Client: The target is a bacterial PAS domain-containing protein.

Target sequence: MADDHEADRIRAQARHLLRDGTIGNTLVATSGHIDAPIAVRAPDGRLHSWFVPVTVGNQLAGFFQFQREGTYMRFSSFARRPGELAGCPAAADWLDPDRIRTHAEVRRRSDETSGTPFLTYDRTPDRLVWAVPLTDAHGGVRLVFVVGETVYAPPPEGTYD

Starting binder: MIDKKTVKLDEKHAADISVDSDIGRVFVMIYDPDKPGKKLYVLDIILKGDATVSIFSPKKLSKDEEEIIDKAFDIAEKYGREVVERRRR

The two are predicted to dock like this:
Amino acid sequence: MADDHEADRIRAQARHLLRDGTIGNTLVATSGHIDAPIAVRAPDGRLHSWFVPVTVGNQLAGFFQFQREGTYMRFSSFARRPGELAGCPAAADWLDPDRIRTHAEVRRRSDETSGTPFLTYDRTPDRLVWAVPLTDAHGGVRLVFVVGETVYAPPPEGTYD
Amino acid sequence: MIDKKTVKLDEKHAADISVDSDIGRVFVMIYDPDKPGKKLYVLDIILKGDATVSIFSPKKLSKDEEEIIDKAFDIAEKYGREVVERRRR
């Protein structure tokens, strides 16, 4: 996470976009809560962008994405249909690091310790995933990817669609 | 395994559909066939249970745009589930 001033500016911009109707879901525009921005790391570890969740109650209704410099990139809606919250994932499955690490346990080996999840992307920036580092007894680190309840190993380097 | 398919939605919209059958994830890029280098919308679909979709849009969607996105989602979900079932055989 960058400093608190940058996070505050990004949240304020996201709230402004929500208020002026940039979001196509009226319920989200009137009832959405803007959560703290989360850094999205490129595979090389550098800051790529900011993921800014929008929640309604316990549901993740969507998110904004901002360039690292703070310029608006896009909004993504989790509603299966515009104007509806049915089908939105539970916010905890996408935002609670303990829940994300718990999902990763299906792939953790007994000699590994799970670390702090971080947001990255799988091959292309459009494919956001959580990465959970798993550190073995010898200090070797591997990643597993988590999207909601789905857990998988990153594809071999150089594999593309 | 990644399986790919392109479909025409209407005169101004085509969809490139990529299915990752190992994890049940479908990625859809919607674009104007006359301007193929510029993506208009992106769908990220997770097929577990009732499908969950994330719709990436740079702007508020019009009713017509929502209809095109709904059409793309329906086609991509159906194709994605068919690919996953085929790969499990």

Consultant: All structures and binding effects here are model predictions, not experimental findings.

Client: Is Val53→Gly in the binder good or bad for predicted binding?

Consultant: Neither. In the starting design, our reference, this strand residue rests against target Arg80. Glycine only grazes target Phe78, but binder Asp74 gains a salt bridge to Arg80, which may offset the loss.

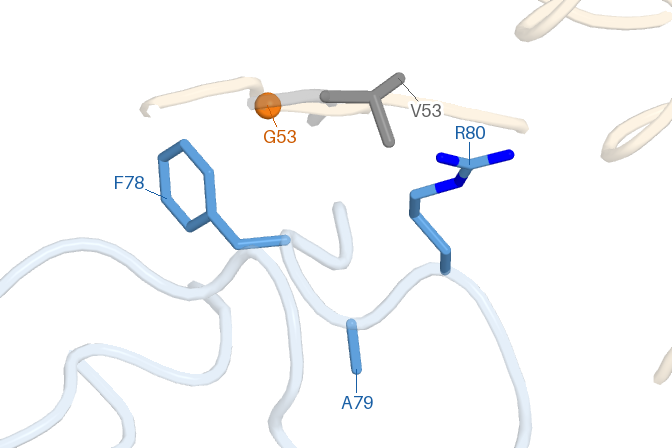
Val53→Gly near target Phe78 and Arg80, with the old side chain in gray, the new residue in orange and target residues in blue. Each close-up shows one of several predicted models, with close polar atoms joined by dashes; some don't hold up in repeat predictions, and the text doesn't count them.

Client: Does Ser18→Ile leave binding intact?

Consultant: Yes, predicted binding is essentially untouched. This strand serine has no lasting contact with the target. Isoleucine reaches target Tyr160, but that brings no clear benefit, so the reference stays.

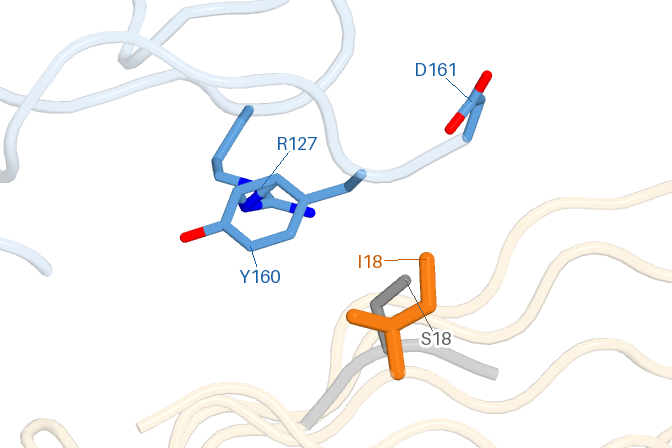
Ser18→Ile with target Arg127, Tyr160 and Asp161.

Client: Tighter or looser binding after Ile23→Lys?

Consultant: Looser, the model predicts. The loop isoleucine lies against target Tyr152, and with lysine the binder has no reliable placement. A flexible, charged side chain is probably a poor substitute for that hydrophobic contact.

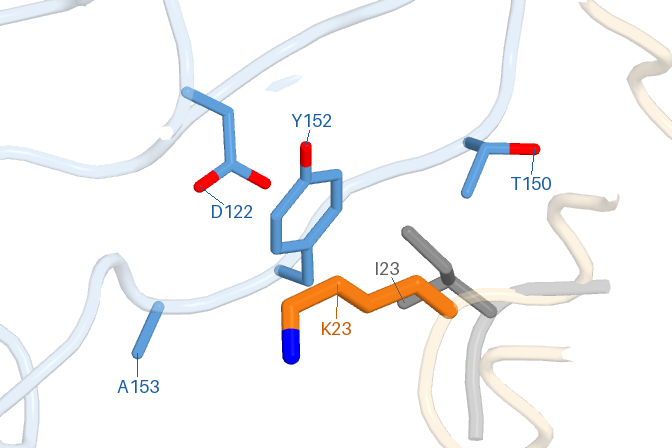
Ile23→Lys with target Asp122, Thr150 and Tyr152.

Client: Is Lys39→Phe good or bad?

Consultant: Neither, by prediction. The loop lysine's salt bridge to target Asp126 disappears, and phenylalanine finds no stable partner. Binder Ser57 and Lys60 also lose backbone hydrogen bonds, while binder Arg25 gains contact with target Arg127. The bridge seems dispensable in this design.

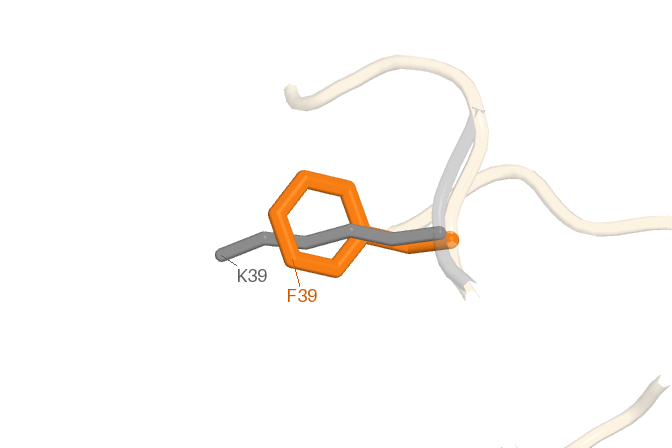
Lys39→Phe, with the old binder overlaid on the new pose and no target residue close enough to draw.

Client: Does binding survive Ser54→Tyr?

Consultant: Yes, it is computed to be about the same. The strand serine hydrogen-bonds to target Ser76 and touches Phe78. Tyrosine leans on target Ser77 instead, and binder Arg25 loses contact with target Val147. The bulkier side chain fits without any advantage.

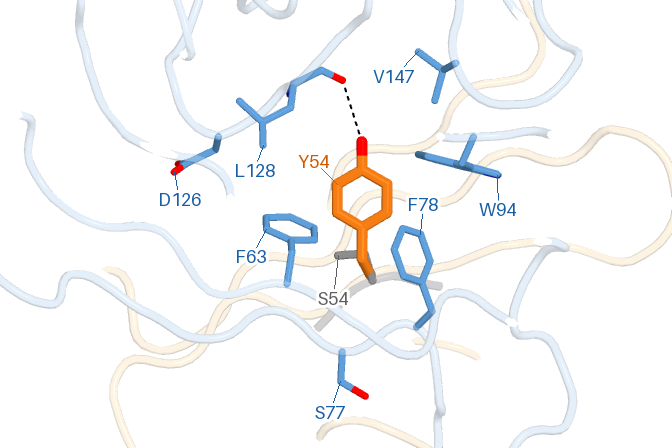
Ser54→Tyr with target residues including Phe63, Ser77 and Phe78.

Client: Tighter or looser with Phe56→Leu?

Consultant: Tighter in the prediction, so this design becomes the reference. The loop phenylalanine touches target Phe63, Arg74, Ser76 and Asp126, while leucine keeps only Arg74. Those losses don't explain the gain, though a smaller side chain may let the neighboring strand settle more easily.

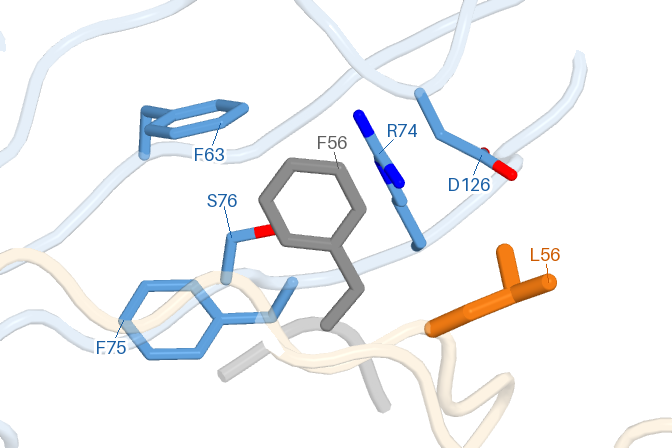
Phe56→Leu with target Phe63, Arg74, Ser76 and Asp126.

Client: With Leu56 in place, is Ile23→Lys good or bad?

Consultant: Bad, with a large predicted loss. Isoleucine again sits against target Tyr152, and lysine again leaves the binder's position uncertain. Seeing this in both backgrounds suggests that the tyrosine needs a nonpolar partner.

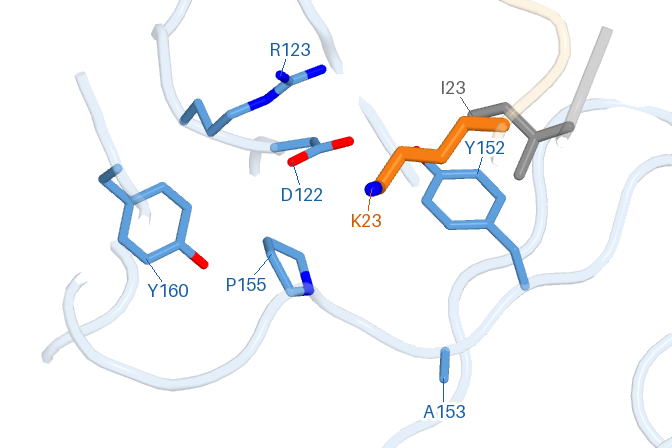
Ile23→Lys with target residues including Asp122, Arg123 and Tyr152.

Client: Does Asp20→Val leave binding intact?

Consultant: No, it impairs predicted binding. In the reference, this strand aspartate hydrogen-bonds to target Tyr160. Valine's side chain cannot do that and only brushes target Arg123, so the lost polar contact is the likely cost.

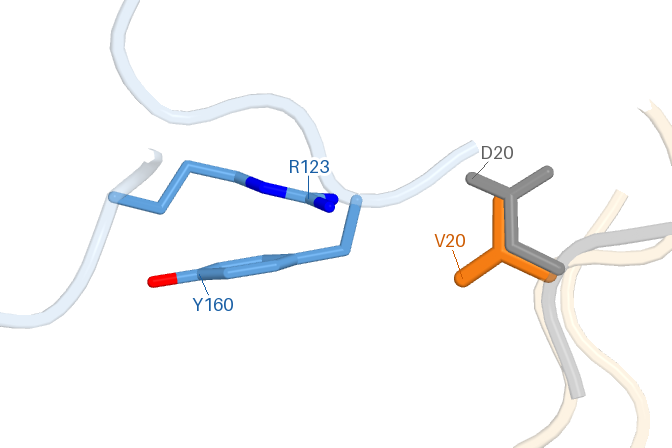
Asp20→Val with target Arg123 and Tyr160.

Client: Tighter or looser after Ser57→Val?

Consultant: Neither, really, in the model. The loop serine only skims target Tyr72, Arg74 and Phe75. Valine makes a backbone hydrogen bond with Phe75, and binder Glu66 meets target Pro82, but these bring no clear gain, and Ser57 stays.

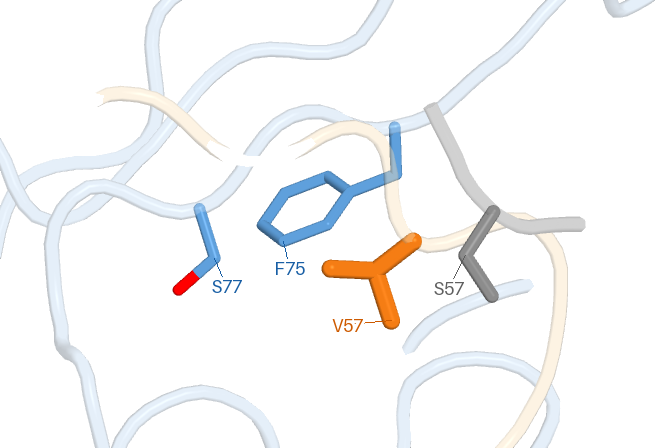
Ser57→Val near target Phe75 and Ser77, with the old binder overlaid on the new pose.

Client: Good or bad for binding: Asp50→Glu?

Consultant: Good, with a large predicted gain, and this is the new reference. The strand aspartate has no consistent target contact. Glutamate lies against target Phe78 and Pro89 and hydrogen-bonds to Trp94. Its extra methylene probably supplies both nonpolar surface and the reach to the tryptophan's ring NH.

The binder also shifts. Its Thr52 now touches target Ser77, its Val53 pairs backbone to backbone with that serine, and its Ser54 hydrogen-bonds to target Arg74. Some of the gain may come from this reseated strand.

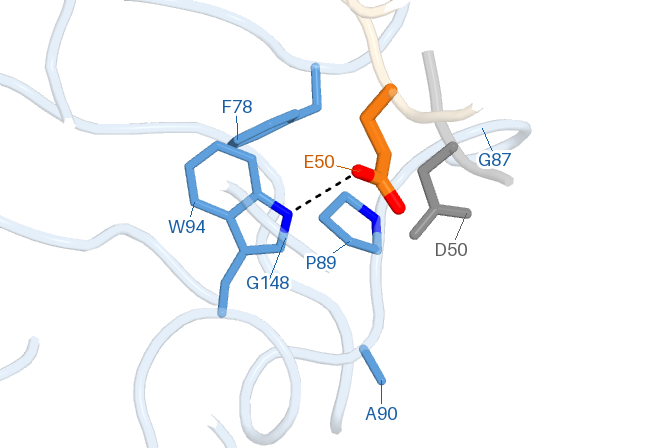
Asp50→Glu with target residues including Phe78, Pro89 and Trp94.

Client: Does Phe73→Trp preserve binding?

Consultant: Yes, expected binding hardly changes. Either ring on this helix rests against target Arg80, a familiar aromatic and arginine pairing. Binder Asp70 gains a salt bridge and a backbone hydrogen bond with Arg80, and binder Thr52 touches target Ser76, yet phenylalanine seems sufficient and stays.

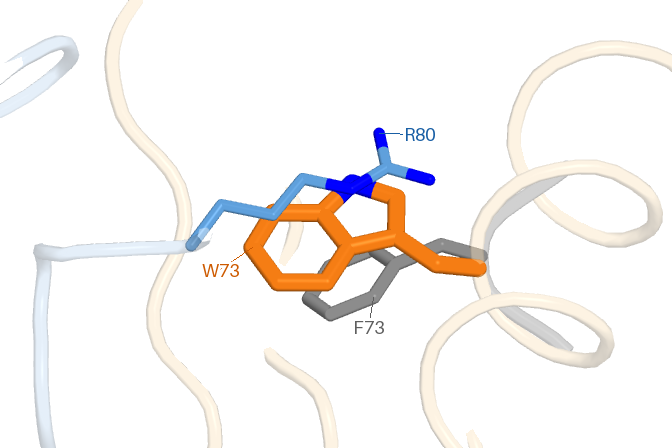
Phe73→Trp with target Arg80.

Client: Tighter or looser after Ile46→Phe?

Consultant: Tighter, by prediction, and this design becomes the reference. The strand isoleucine contacts target Val147, while phenylalanine covers Thr150 too, probably filling that surface better. Binder Arg25 also gains a salt bridge to target Asp122 and presses against target Arg127, despite their like charges.

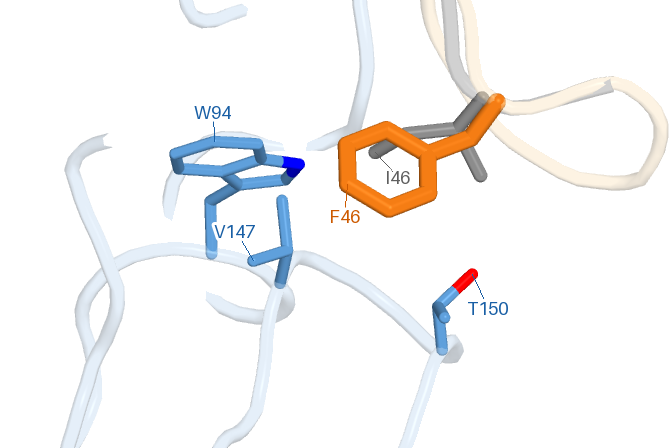
Ile46→Phe with target Trp94, Val147 and Thr150.

Client: Is Lys39→Arg good or bad?

Consultant: Neither, the model says. Arginine keeps the salt bridge to target Asp126, while binder Arg25 loses its bridge to target Asp122. Since phenylalanine was also tolerated earlier, position 39 appears permissive.

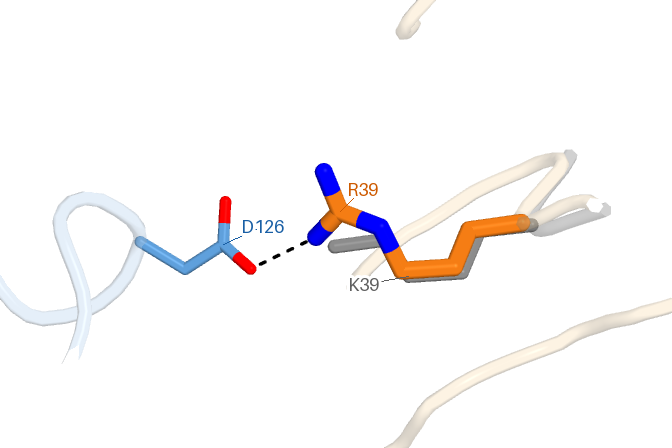
Lys39→Arg with target Asp126.

Client: Does Lys4→Arg leave binding intact?

Consultant: Yes, the prediction is essentially unchanged. This lysine in the first strand just grazes target Asp161, and arginine grazes both that residue and Tyr160. Such glancing contacts probably contribute little.

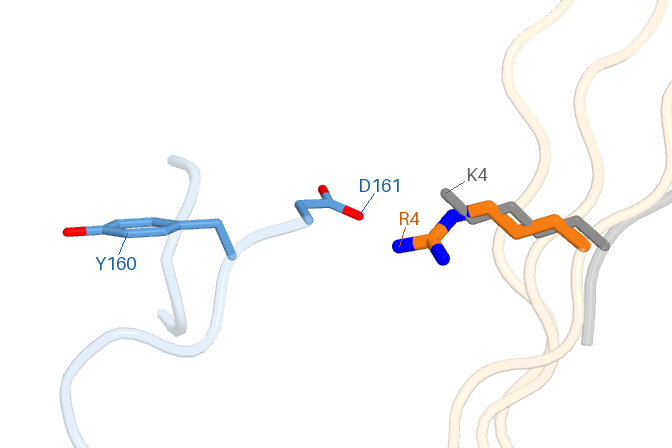
Lys4→Arg with target Tyr160 and Asp161.

Client: Tighter or looser with Glu77→Asp?

Consultant: Neither, as modelled. This helix glutamate forms a salt bridge with target Arg80 in the starting design, but has no lasting contact in the current reference. The shorter aspartate has none either.

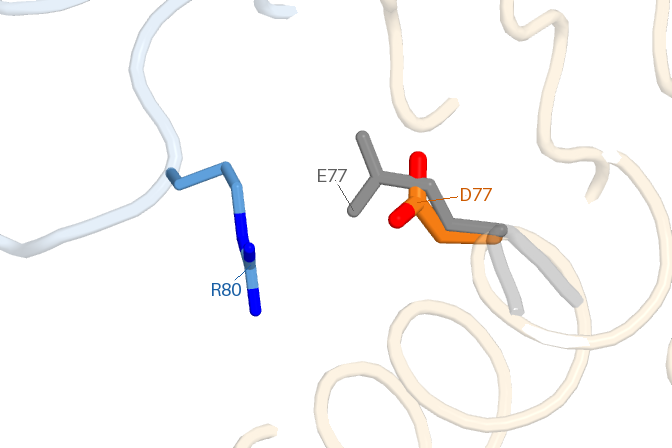
Glu77→Asp with target Arg80.

Client: And is Glu77→Arg good or bad?

Consultant: Neither, according to the prediction. Where glutamate has no stable partner, arginine brings a like charge near target Arg80. Binder Asp74 loses its bridge to Arg80, and binder Arg25 loses its links to target Asp122 and Tyr152. The contacts don't explain why this costs so little.

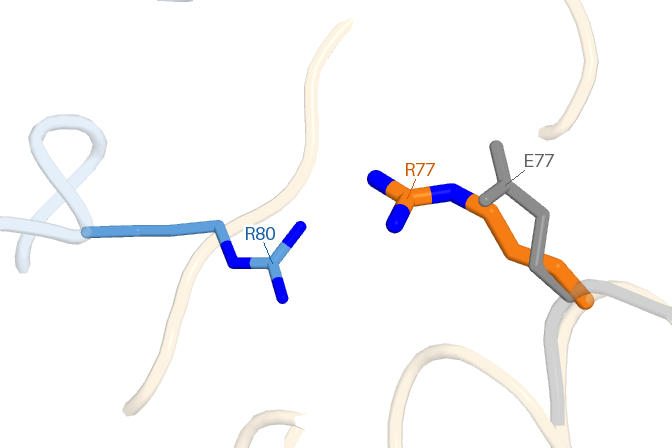
Glu77→Arg with target Arg80.

Client: Does binding hold up after Val53→Ala?

Consultant: No, predicted binding is far weaker. Both residues keep the backbone hydrogen bond with target Ser77, so the contacts don't explain it. Glycine was tolerated here in the starting design, before the binder shifted. Valine's preference for strand geometry may matter more now that this position pairs with the target.

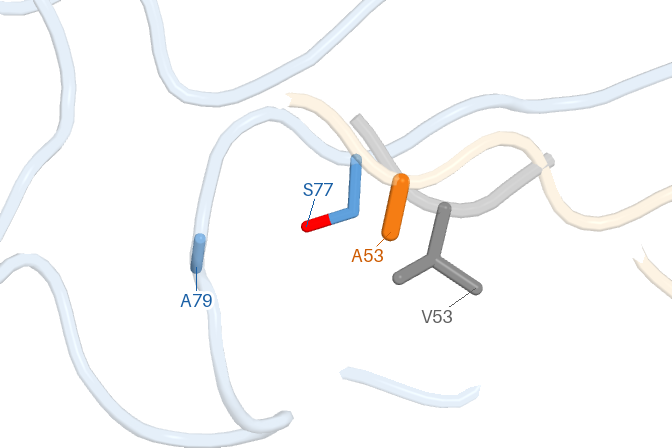
Val53→Ala with target Ser77 and Ala79.

Client: Which design is best overall?

Consultant: The one carrying Phe56→Leu, Asp50→Glu and Ile46→Phe. It is predicted to bind far better than the start, with a confidently modelled interface.

Final binder: MIDKKTVKLDEKHAADISVDSDIGRVFVMIYDPDKPGKKLYVLDIFLKGEATVSILSPKKLSKDEEEIIDKAFDIAEKYGREVVERRRR

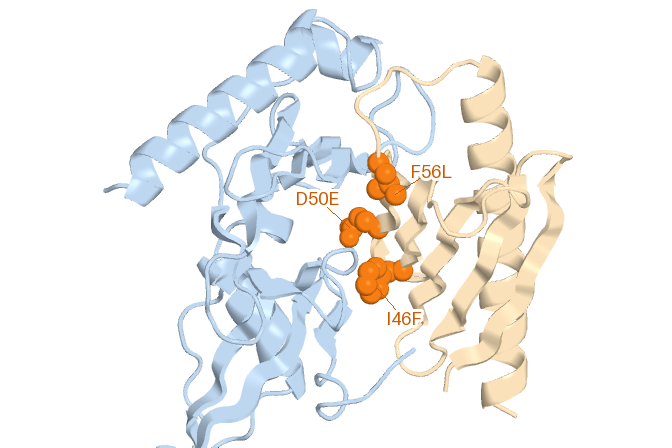
The final complex, with the target pale blue, the binder pale orange and the side chains that differ from the start as orange spheres.

Client: So what does this target want from a binder?

Consultant: The predictions favor a binder strand running along target Arg74 to Phe78, with Val53 and Ile55 supplying backbone hydrogen bonds. They favor glutamate at binder position 50, long enough to reach target Trp94 while lying against Phe78 and Pro89. An aromatic ring at binder position 46 suits target Val147 and Thr150, a hydrophobic residue at 23 suits target Tyr152, and leucine is preferred to phenylalanine at 56.

Around that core, binder Asp70, Phe73 and Asp74 meet target Arg80, and binder Arg25 pairs with target Asp122, though the salt bridges come and go with little predicted effect. Binder positions 4, 39 and 77 tolerate the replacements tried. The predictions argue against lysine at 23, against trading Asp20 for valine and, once the strand has shifted, against trimming Val53 to alanine.